# A nanobody interface on NikO

## The starting design

The starting design was a 115-residue nanobody (VHH) modeled against a largely helical surface of NikO, a nickel import ATP-binding protein from the Terrabacteria group.

Target sequence: MIRHTGKIVFQLADVYFSYPLEKPVLQKVNLSIFKGERVAILGVNGSGKSTLLKMLAGLLYPERGSFFAFDTAVTEKSFSDDSFSKSYHRRIGFIFQDADVQLFCSTVEEEIAFGPLQLSLPEDQVRQRINDVIDMLEIEYLRNKTPFKLSGGEKKKVAFASILVMNPEVLILDEPTNGLDPRTQRWLVELLVNLNKAGKTLITSTHNLELVQEISDRAILLDNHEIVADSTTIEILEDIELLKRVNLVDDYYHRHAGSKHTHYHTHNY

Starting nanobody: QVQLQESGGGLVQPGGSLRLSCAASGSIRRFHLMGWYRQPPGKQREWVATIIGALWEMYADSVKGRFAISRDNAKNTVYLQMNDLKPEDTAVYYCNALRGRDESWGQGTQVTVSS

In silico complex, binder last:
């Protein structure tokens, strides 16, 4: 178990979960995530990554075991309290893999304003937050455009804006680089690094090993609905046999980043 | 490149207050994240507070409720109001500005809290 001096943000103990009428998706999950960490959730599609992220976001609840977040027990009963639910969801920003499921307003400005307007803040404060996040993400040229007409990269930036405007303590990102061109991927990596330097906790699911070292210091590896490794990102990426066993790399792996991938080629000769 | 200069440090008794200033050589509007870090004697530099935009603040747990960060773009200055100071707040305090890969640090100002 990795131990930290910081405050625990999320703690799962002996957690099981299945969707109604389906086979189990999470089995015997034990996980603690600390404030200020950058954690990658690794695994192939279908390993339970998105389900784990949704549970951390308070969108799903354990069938068995316990879940604590922000020093409070998290259950379906807890979320029946509207005050608890609103407080919890304000502290967490969730970025879905498909930005289309997250964007629903007529204009980009309206999309970004939606969350702050639900807080009953003074109108001048809402306006200032919108302007700040639009400037931070360099999307002024999109302000009056319709979200569904945007490119995939532009939609991703707008989704980030709509979340960041709420100033969440935790960002949960489901395959955030999927489908992005290299320039947009670089922009995203730099944003995430800076947000973490500003004290935000980052939890990112991915199966893209080329970027994971840049966006995480710790990796959680899911296989067959269980956590099979929890260590530094570097240690996980160096364990080629484990990565092969969980189908994240094949026998002929071609690398485009990191000295670790160069080392792998040397070992195969 | 923006140059940052901290001021307002000094010697103060426990329970006292200080206000640090970070003056920039140019406009700070372009920097989305501005913040304060500190390096206690014999320890690594640690994060203290960040302001994103004009009203978007985050604090380390050890200073939350006692410190307040603020930003005045017109004066190109970032402030750290430090109240109820404790001996463990003794450190060199550094100002930081970020935009993408563009990062600037100040030279630091010493804060000493002792009786």
């Amino acid at each position: 178990m990795i131990r930290h001096t910081g405050k625990i943000v999320f703690q799962l103990a002996d957690v099981y979960f299945s969707y109604p009428l389906e086979k189990p998706v999470l089995q015997k999950v034990n996980l603690s995530i600390f404030k200020g960490e950058r954690v990658a959730i690794l695994g192939v599609n279908g390993s339970g990554k998105s389900t784990l992220l949704k549970m951390l976001a308070g969108l799903l609840y354990p069938e068995r075991g316990s879940f604590f977040a922000f020093d409070t027990a998290v259950t379906e009963k807890s979320f029946s309290d509207d005050s608890f639910s609103k407080s919890y969801h304000r502290r967490i920003g969730f970025i879905f893999q498909d930005a289309d499921v997250q964007l629903f307003c007529s204009t980009v400005e309206e999309e970004i304003a939606f969350g702050p307007l639900q807080l009953s803040l003074p109108e001048d404060q809402v306006r200032q937050r919108i302007n700040d996040v639009i400037d931070m993400l360099e999307i002024e040229y999109l302000r009056n455009k319709t979200p569904f007409k945007l490119s995939g990269g532009e939609k991703k930036k707008v989704a980030f804006a709509s979340i960041l405007v709420m100033n969440p303590e935790v960002l949960i990102l489901d395959e955030p680089t999927n489908g992005l061109d290299p320039r947009t991927q670089r922009w995203l990596v730099e944003l995430l690094v800076n947000l973490n330097k500003a004290g935000k906790t980052l939890i990112t699911s991915t199966h893209n090993l080329e970027l994971v070292q840049e966006i995480s210091d710790r990796a959680i590896l899911l296989d067959n609905h269980e956590i099979v490794a929890d260590s530094t990102t570097i240690e996980i990426l160096e364990d080629i046999e484990l990565l092969k066993r969980v189908n994240l790399v094949d026998d002929y792996y071609h690398r485009h980043a990191g000295s670790k991938h160069t080392h792998y080629h040397t070992h195969n000769y | 490149q923006v140059q940052l200069q901290e001021s307002g440090g000094g010697l103060v008794q426990p329970g006292g207050s200080l206000r640090l200033s970070c003056a920039a050589s140019g406009s700070i509007r372009r920097f989305h994240l501005m913040g304060w870090y500190r390096q206690p004697p014999g320890k690594q530099r640690e994060w203290v507070a960040t302001i994103i935009g004009a009203l978007w603040e985050m604090y380390a747990d050890s200073v939350k409720g006692r410190f307040a960060i603020s930003r005045d773009n017109a004066k190109n200055t970032v402030y750290l109001q430090m109240n109820d100071l404790k001996p463990e707040d003794t450190a060199v305090y550094y100002c930081n500005a970020l935009r993408g890969r563009d990062e600037s640090w100040g030279q630091g100002t010493q804060v000493t809290v002792s009786s």

Numbering runs sequentially along each chain and follows no antibody scheme. All structures and effects on binding here are computed estimates, and none was tested experimentally.

The nanobody's CDR1 lay against target Asp135, Met136 and Asn194, while CDR2 stretched from target Gln128 and Asp132 to Asn167 and Ala198. CDR3 formed salt bridges with target Glu138, Glu190 and Lys197, and the framework reached target Lys35 and Lys197 to Gly199. Each candidate was built from, and compared with, the incumbent, the best design up to that point.

## CDR2 and a CDR3 salt bridge

The first candidate, p.Gly53Pro + p.Tyr59Leu, ranked far lower than the starting design. In CDR2, Gly53 had only grazed target Asp132, and Tyr59 target Lys35. The mutant could not be placed reliably on the target. Proline restricts the backbone and may have distorted the loop, but neither mutation was tested alone.

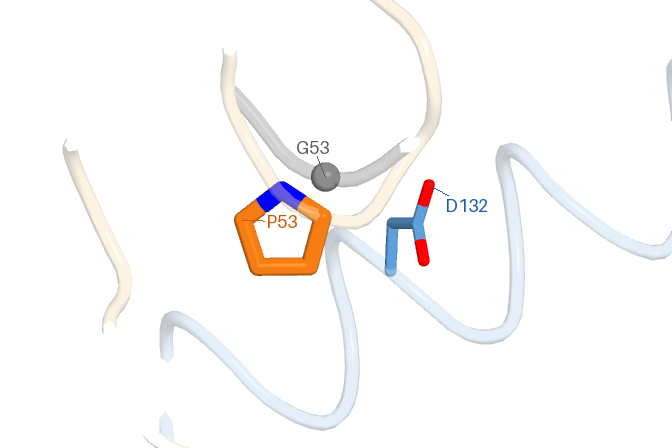
The p.Gly53Pro variant laid onto the earlier pose near target Asp132, with the old residue gray, the new one orange and the target blue. Here and below, any dashes link polar atoms that lie close in one sampled model; a bond that most other predictions lack is treated as absent in the text.

With p.Thr50Ile + p.Arg99Lys, the design was inferior by the score. Binder Thr50 had rested against target Ala198, and Arg99 had formed the salt bridge to target Glu138. The new pose was too uncertain to show whether the bulkier isoleucine or the shorter lysine was responsible.

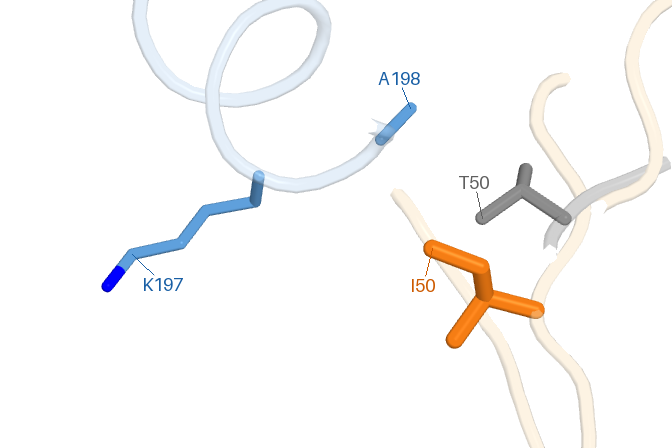
The p.Thr50Ile site with target Lys197 and Ala198.

On its own, p.Tyr59Trp left the ranking essentially unchanged. A glancing contact with target Lys35 became a backbone hydrogen bond, and binder Lys64 no longer sat near that same positive charge. Neither apparent benefit was enough to displace the starting design.

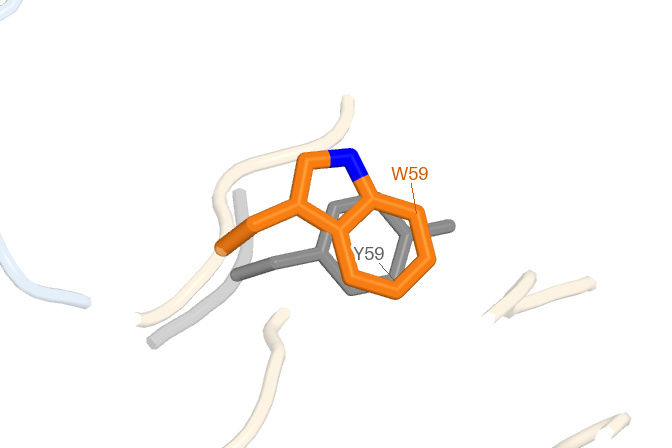
The p.Tyr59Trp site, with no target residue near enough to be drawn.

## CDR1 and its surroundings

The candidate carrying p.Leu33Phe ranked far higher and became the incumbent. Leucine in this CDR1 position had touched only target Asn194, whereas phenylalanine also reached Met136, Leu195 and Ala198. The larger ring probably filled this mostly nonpolar patch between helices more fully, at least in this background. Elsewhere, binder Leu55 gained contact with target Arg129, and binder Arg99 lost its salt bridge.

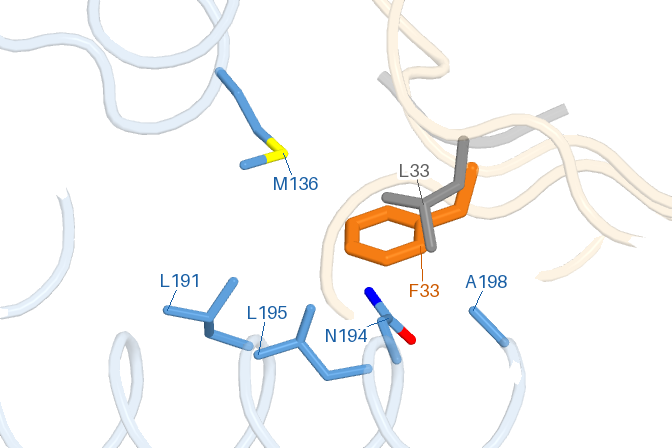
The p.Leu33Phe site among target Met136, Leu191, Asn194, Leu195 and Ala198.

Combining p.His32Ile + p.Gly100Ala gave a design far inferior by the score. In CDR1, His32 had contacted target Asp135 and Met136, but isoleucine kept only Met136. In CDR3, Ala100 preserved glycine's backbone hydrogen bond to target Asn194. Losing a polar partner for the aspartate or constraining CDR3 could each have contributed.

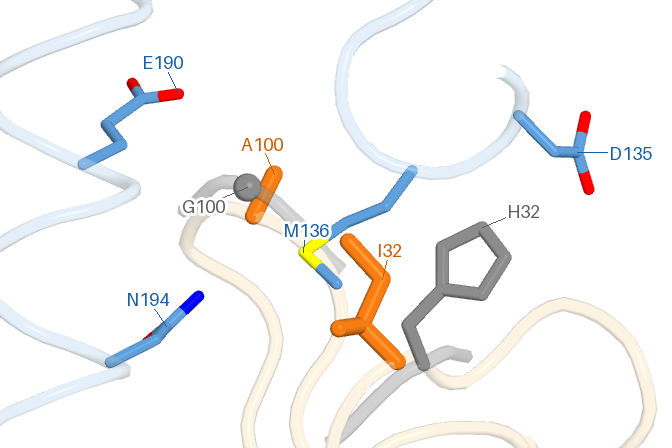
The p.His32Ile and p.Gly100Ala sites with target Asp135, Met136, Glu190 and Asn194.

The mutation p.Arg30Thr ranked about level with the incumbent and was not kept. Neither side chain at this CDR1 position held a consistent target contact, which probably explains the indifference. Binder Leu55 lost touch with target Arg129 at no evident cost.

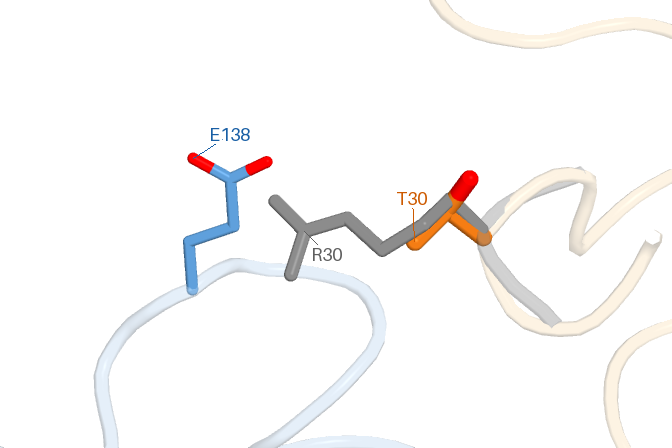
The p.Arg30Thr site with target Glu138.

## CDR3 beside target Glu190 and Lys197

The pair p.Arg101Leu + p.Glu103Tyr ranked far lower. Binder Leu101 kept arginine's contact with target Glu190 and added Val193. Tyr103 lay against target Lys197 and hydrogen-bonded to it, but gave up glutamate's salt bridge. That lost charge pair was a plausible cause, although the two mutations were not separated.

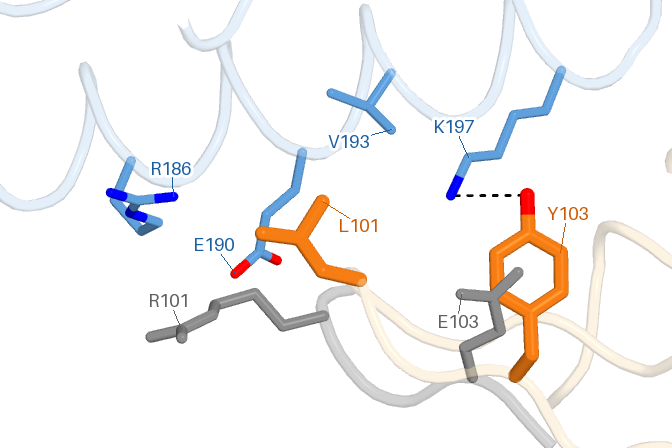
The p.Arg101Leu and p.Glu103Tyr sites with target Arg186, Glu190, Val193 and Lys197.

There was no appreciable change in rank with p.Arg101Lys, so the incumbent stayed. Lysine retained the positive charge and leaned on target Glu190 as arginine had, while framework Asp61 gained contact with target Lys35. Arginine's guanidinium group appeared dispensable.

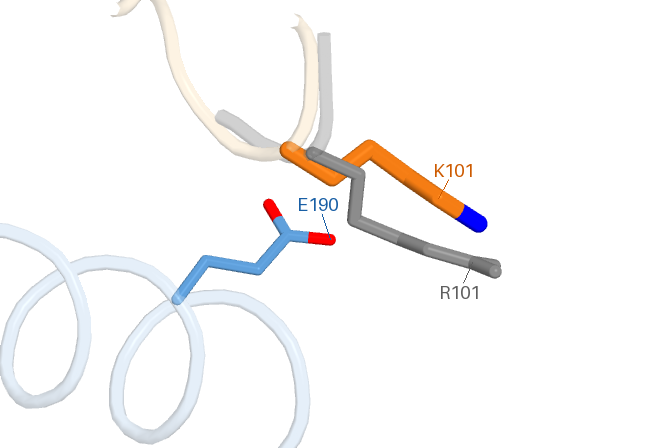
The p.Arg101Lys site with target Glu190.

Next, p.Arg30Ile + p.Arg101Ile proved inferior by the score. Binder position 30 still had no lasting partner, Ile101 still touched target Glu190, and binder Asp61 again gained contact with target Lys35. These contacts did not account for the decline.

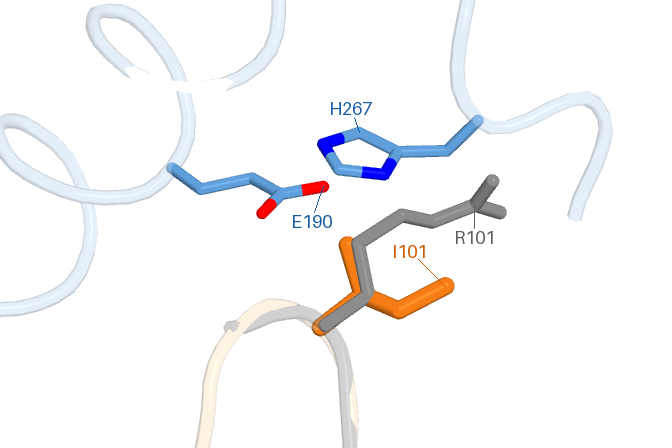
The p.Arg101Ile site with target Glu190 and His267.

## The loops around target Asp132 and Met136

The candidate p.Leu55Ser + p.Leu98Met was far superior by the score, and both mutations were carried forward. In CDR2, Leu55 had rested on target Gln128 and Arg129, whereas serine hydrogen-bonded to target Asp132 through both backbone and side chain. In CDR3, Met98 kept leucine's contacts with target Asn194 and Lys197.

Binder His32 also gained hydrogen bonds to the backbone of target Asp135 and Met136 and a contact with Glu138, while binder Ile52 left target Ala198. A small hydroxyl donor suits a carboxylate, making serine a plausible contributor, but the gain belonged to the pair.

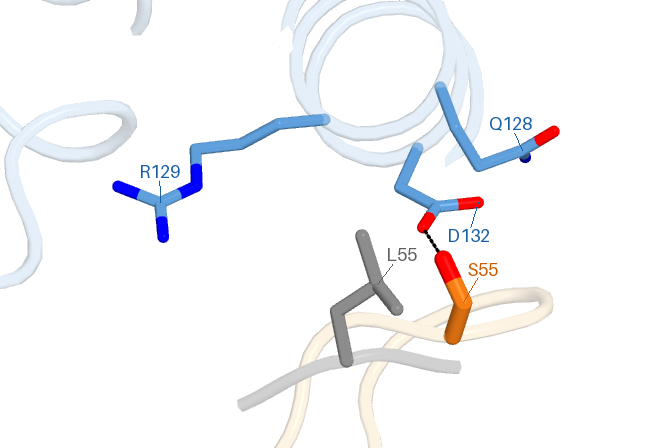
The p.Leu55Ser site with target Gln128, Arg129 and Asp132.

Adding a hydroxyl through p.Phe33Tyr produced a near tie, and phenylalanine was retained. Tyrosine kept target Met136 and Asn194 but lost Leu195 and Ala198, while binder Met58 shifted from target Asn167 to Lys200. Full coverage of the nonpolar patch thus seemed unnecessary in this background.

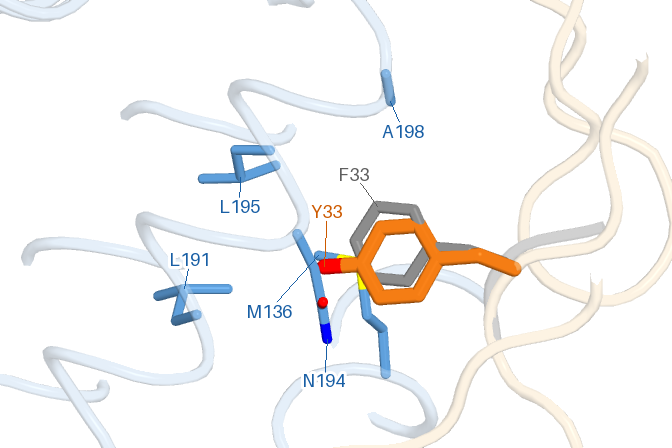
The p.Phe33Tyr site among target Met136, Leu191, Asn194, Leu195 and Ala198.

With p.Ala54Leu + p.Trp56Ile, the candidate ranked higher and took over as incumbent. In CDR2, Leu54 kept alanine's backbone hydrogen bond to target Asp132 and added contact with Gln128. Trp56 had touched target Asp132, Val133, Leu164 and Asn167, with a backbone hydrogen bond to Asp132; isoleucine retained only the Asn167 contact.

Around them, binder Ser55 reached target Gln128, binder Glu57 gained a backbone hydrogen bond to target Asn167, and binder Met58 traded target Asn167 for Ala198. Redistributing bulk may have let the loop settle better, though neither mutation could be credited alone.

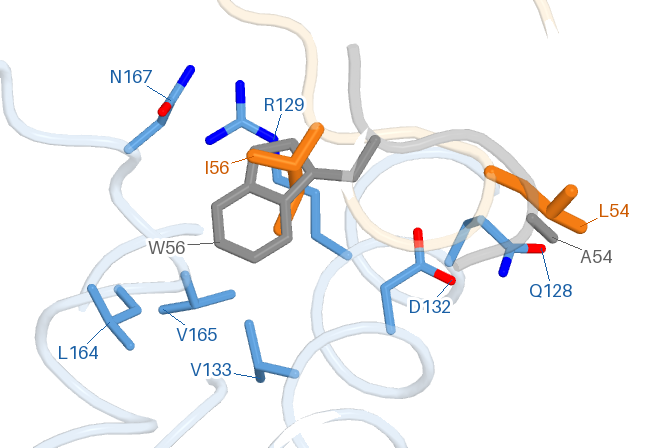
The p.Trp56Ile and p.Ala54Leu sites with target Gln128, Asp132, Val133, Leu164 and Asn167.

## The Asn194 helix and the CDR2 flank

The combination p.Phe33Leu + p.Arg101Ile ranked about the same as the incumbent and was set aside. Back at leucine, binder position 33 touched only target Asn194. Binder Arg101 had by then formed a salt bridge with target Glu190 while sitting near the positive target Arg186; isoleucine removed both attraction and repulsion but still touched Glu190. Given phenylalanine's earlier large gain, either the reshaped interface depended on it less or the two mutations offset each other.

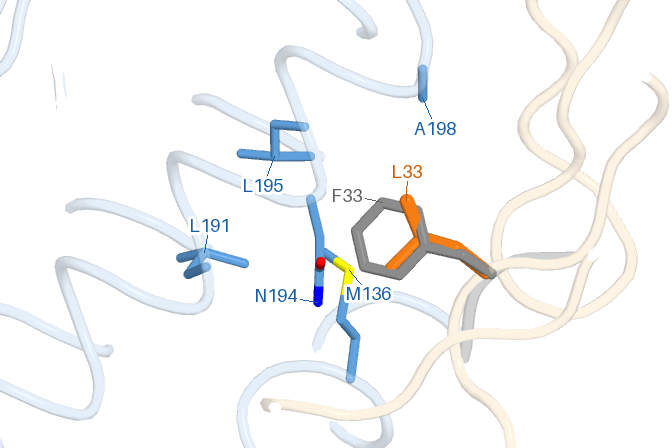
The p.Phe33Leu site among target Met136, Leu191, Asn194, Leu195 and Ala198.

Neither superior nor inferior by the score, p.Met34Val + p.Met58Gln was also left behind. CDR1 position 34 had no persistent target contact with either residue. In CDR2, Gln58 exchanged methionine's contacts with target Ala198 and Lys200 for a hydrogen bond to Lys200, and binder Ile56 reached target Arg129. The polar bond may have roughly compensated for the lost packing.

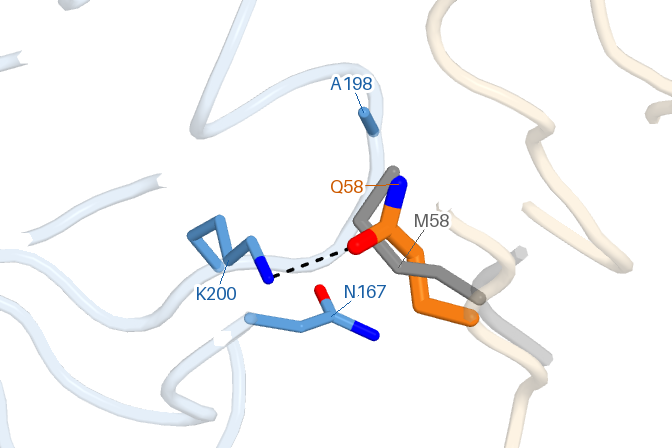
The p.Met58Gln site with target Asn167, Ala198 and Lys200.

The ranking held steady with p.Glu57His, which was not adopted. Both residues at this CDR2 position bonded to target Asn167 through the binder's backbone, so the side chain probably mattered little.

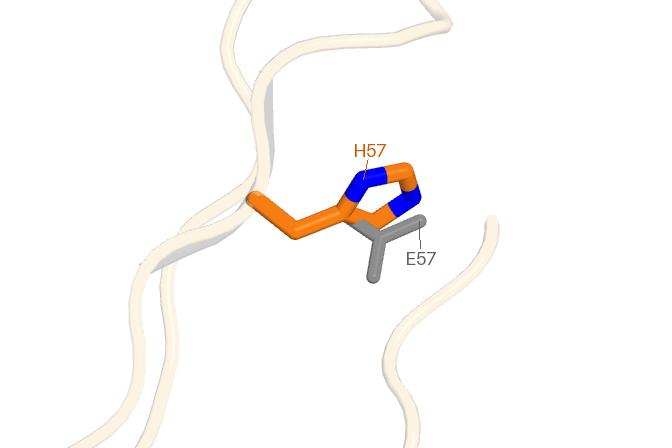
The p.Glu57His site, with no target residue close enough to be shown.

Introducing p.Arg101Tyr gave a candidate on a par with the incumbent, which remained. Tyrosine lay against target Glu190 and Val193, with neither the salt bridge nor the repulsion from target Arg186. Binder His32 lost contact with target Glu138. Arginine's opposing charge interactions may have left it little net advantage.

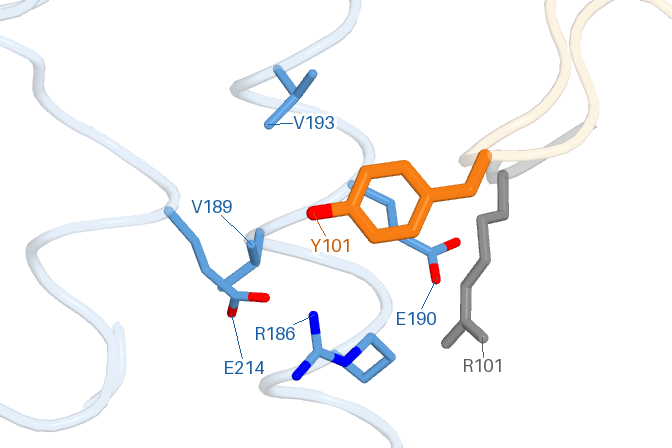
The p.Arg101Tyr site with target Arg186, Val189, Glu190, Val193 and Glu214.

## The resulting complex

The best design carried p.Leu33Phe + p.Ala54Leu + p.Leu55Ser + p.Trp56Ile + p.Leu98Met. It ranked far higher than the starting design, and its interface was predicted with confidence.

Final nanobody: QVQLQESGGGLVQPGGSLRLSCAASGSIRRFHFMGWYRQPPGKQREWVATIIGLSIEMYADSVKGRFAISRDNAKNTVYLQMNDLKPEDTAVYYCNAMRGRDESWGQGTQVTVSS

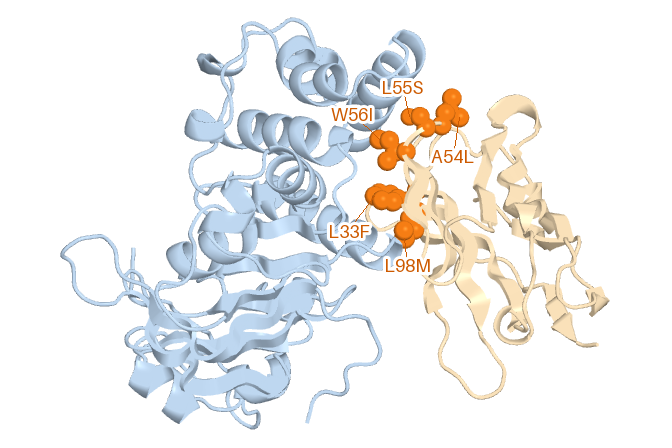
The final complex, with the target pale blue, the binder pale orange and the side chains that differ from the start as orange spheres.

## What NikO wants from a binder

The predictions favored a nonpolar center with well-placed hydrogen bonds around it. Binder Phe33 covered target Met136, Asn194, Leu195 and Ala198, although tyrosine, and leucine alongside Ile101, did about as well in later backgrounds. In CDR2, they favored a small donor, Ser55, at target Asp132, flanked by aliphatic Leu54 and Ile56 against target Gln128 and Asn167. Flexible Met98, which arrived with Ser55, lay along target Asn194 and Lys197.

The modeled results also supported keeping binder His32 beside target Asp135 and Met136, Gly100 at target Asn194, and acidic Glu103 opposite target Lys197. The combinations to avoid replaced His32 with Gly100, Arg101 with Glu103, Gly53 with Tyr59, or Thr50 with Arg99, or put isoleucine at both 30 and 101. Individual blame within those pairs remained uncertain. Binder positions 30, 34, 57, 58, 59 and 101 each tolerated at least one substitution, but none of those changes brought a clear predicted gain.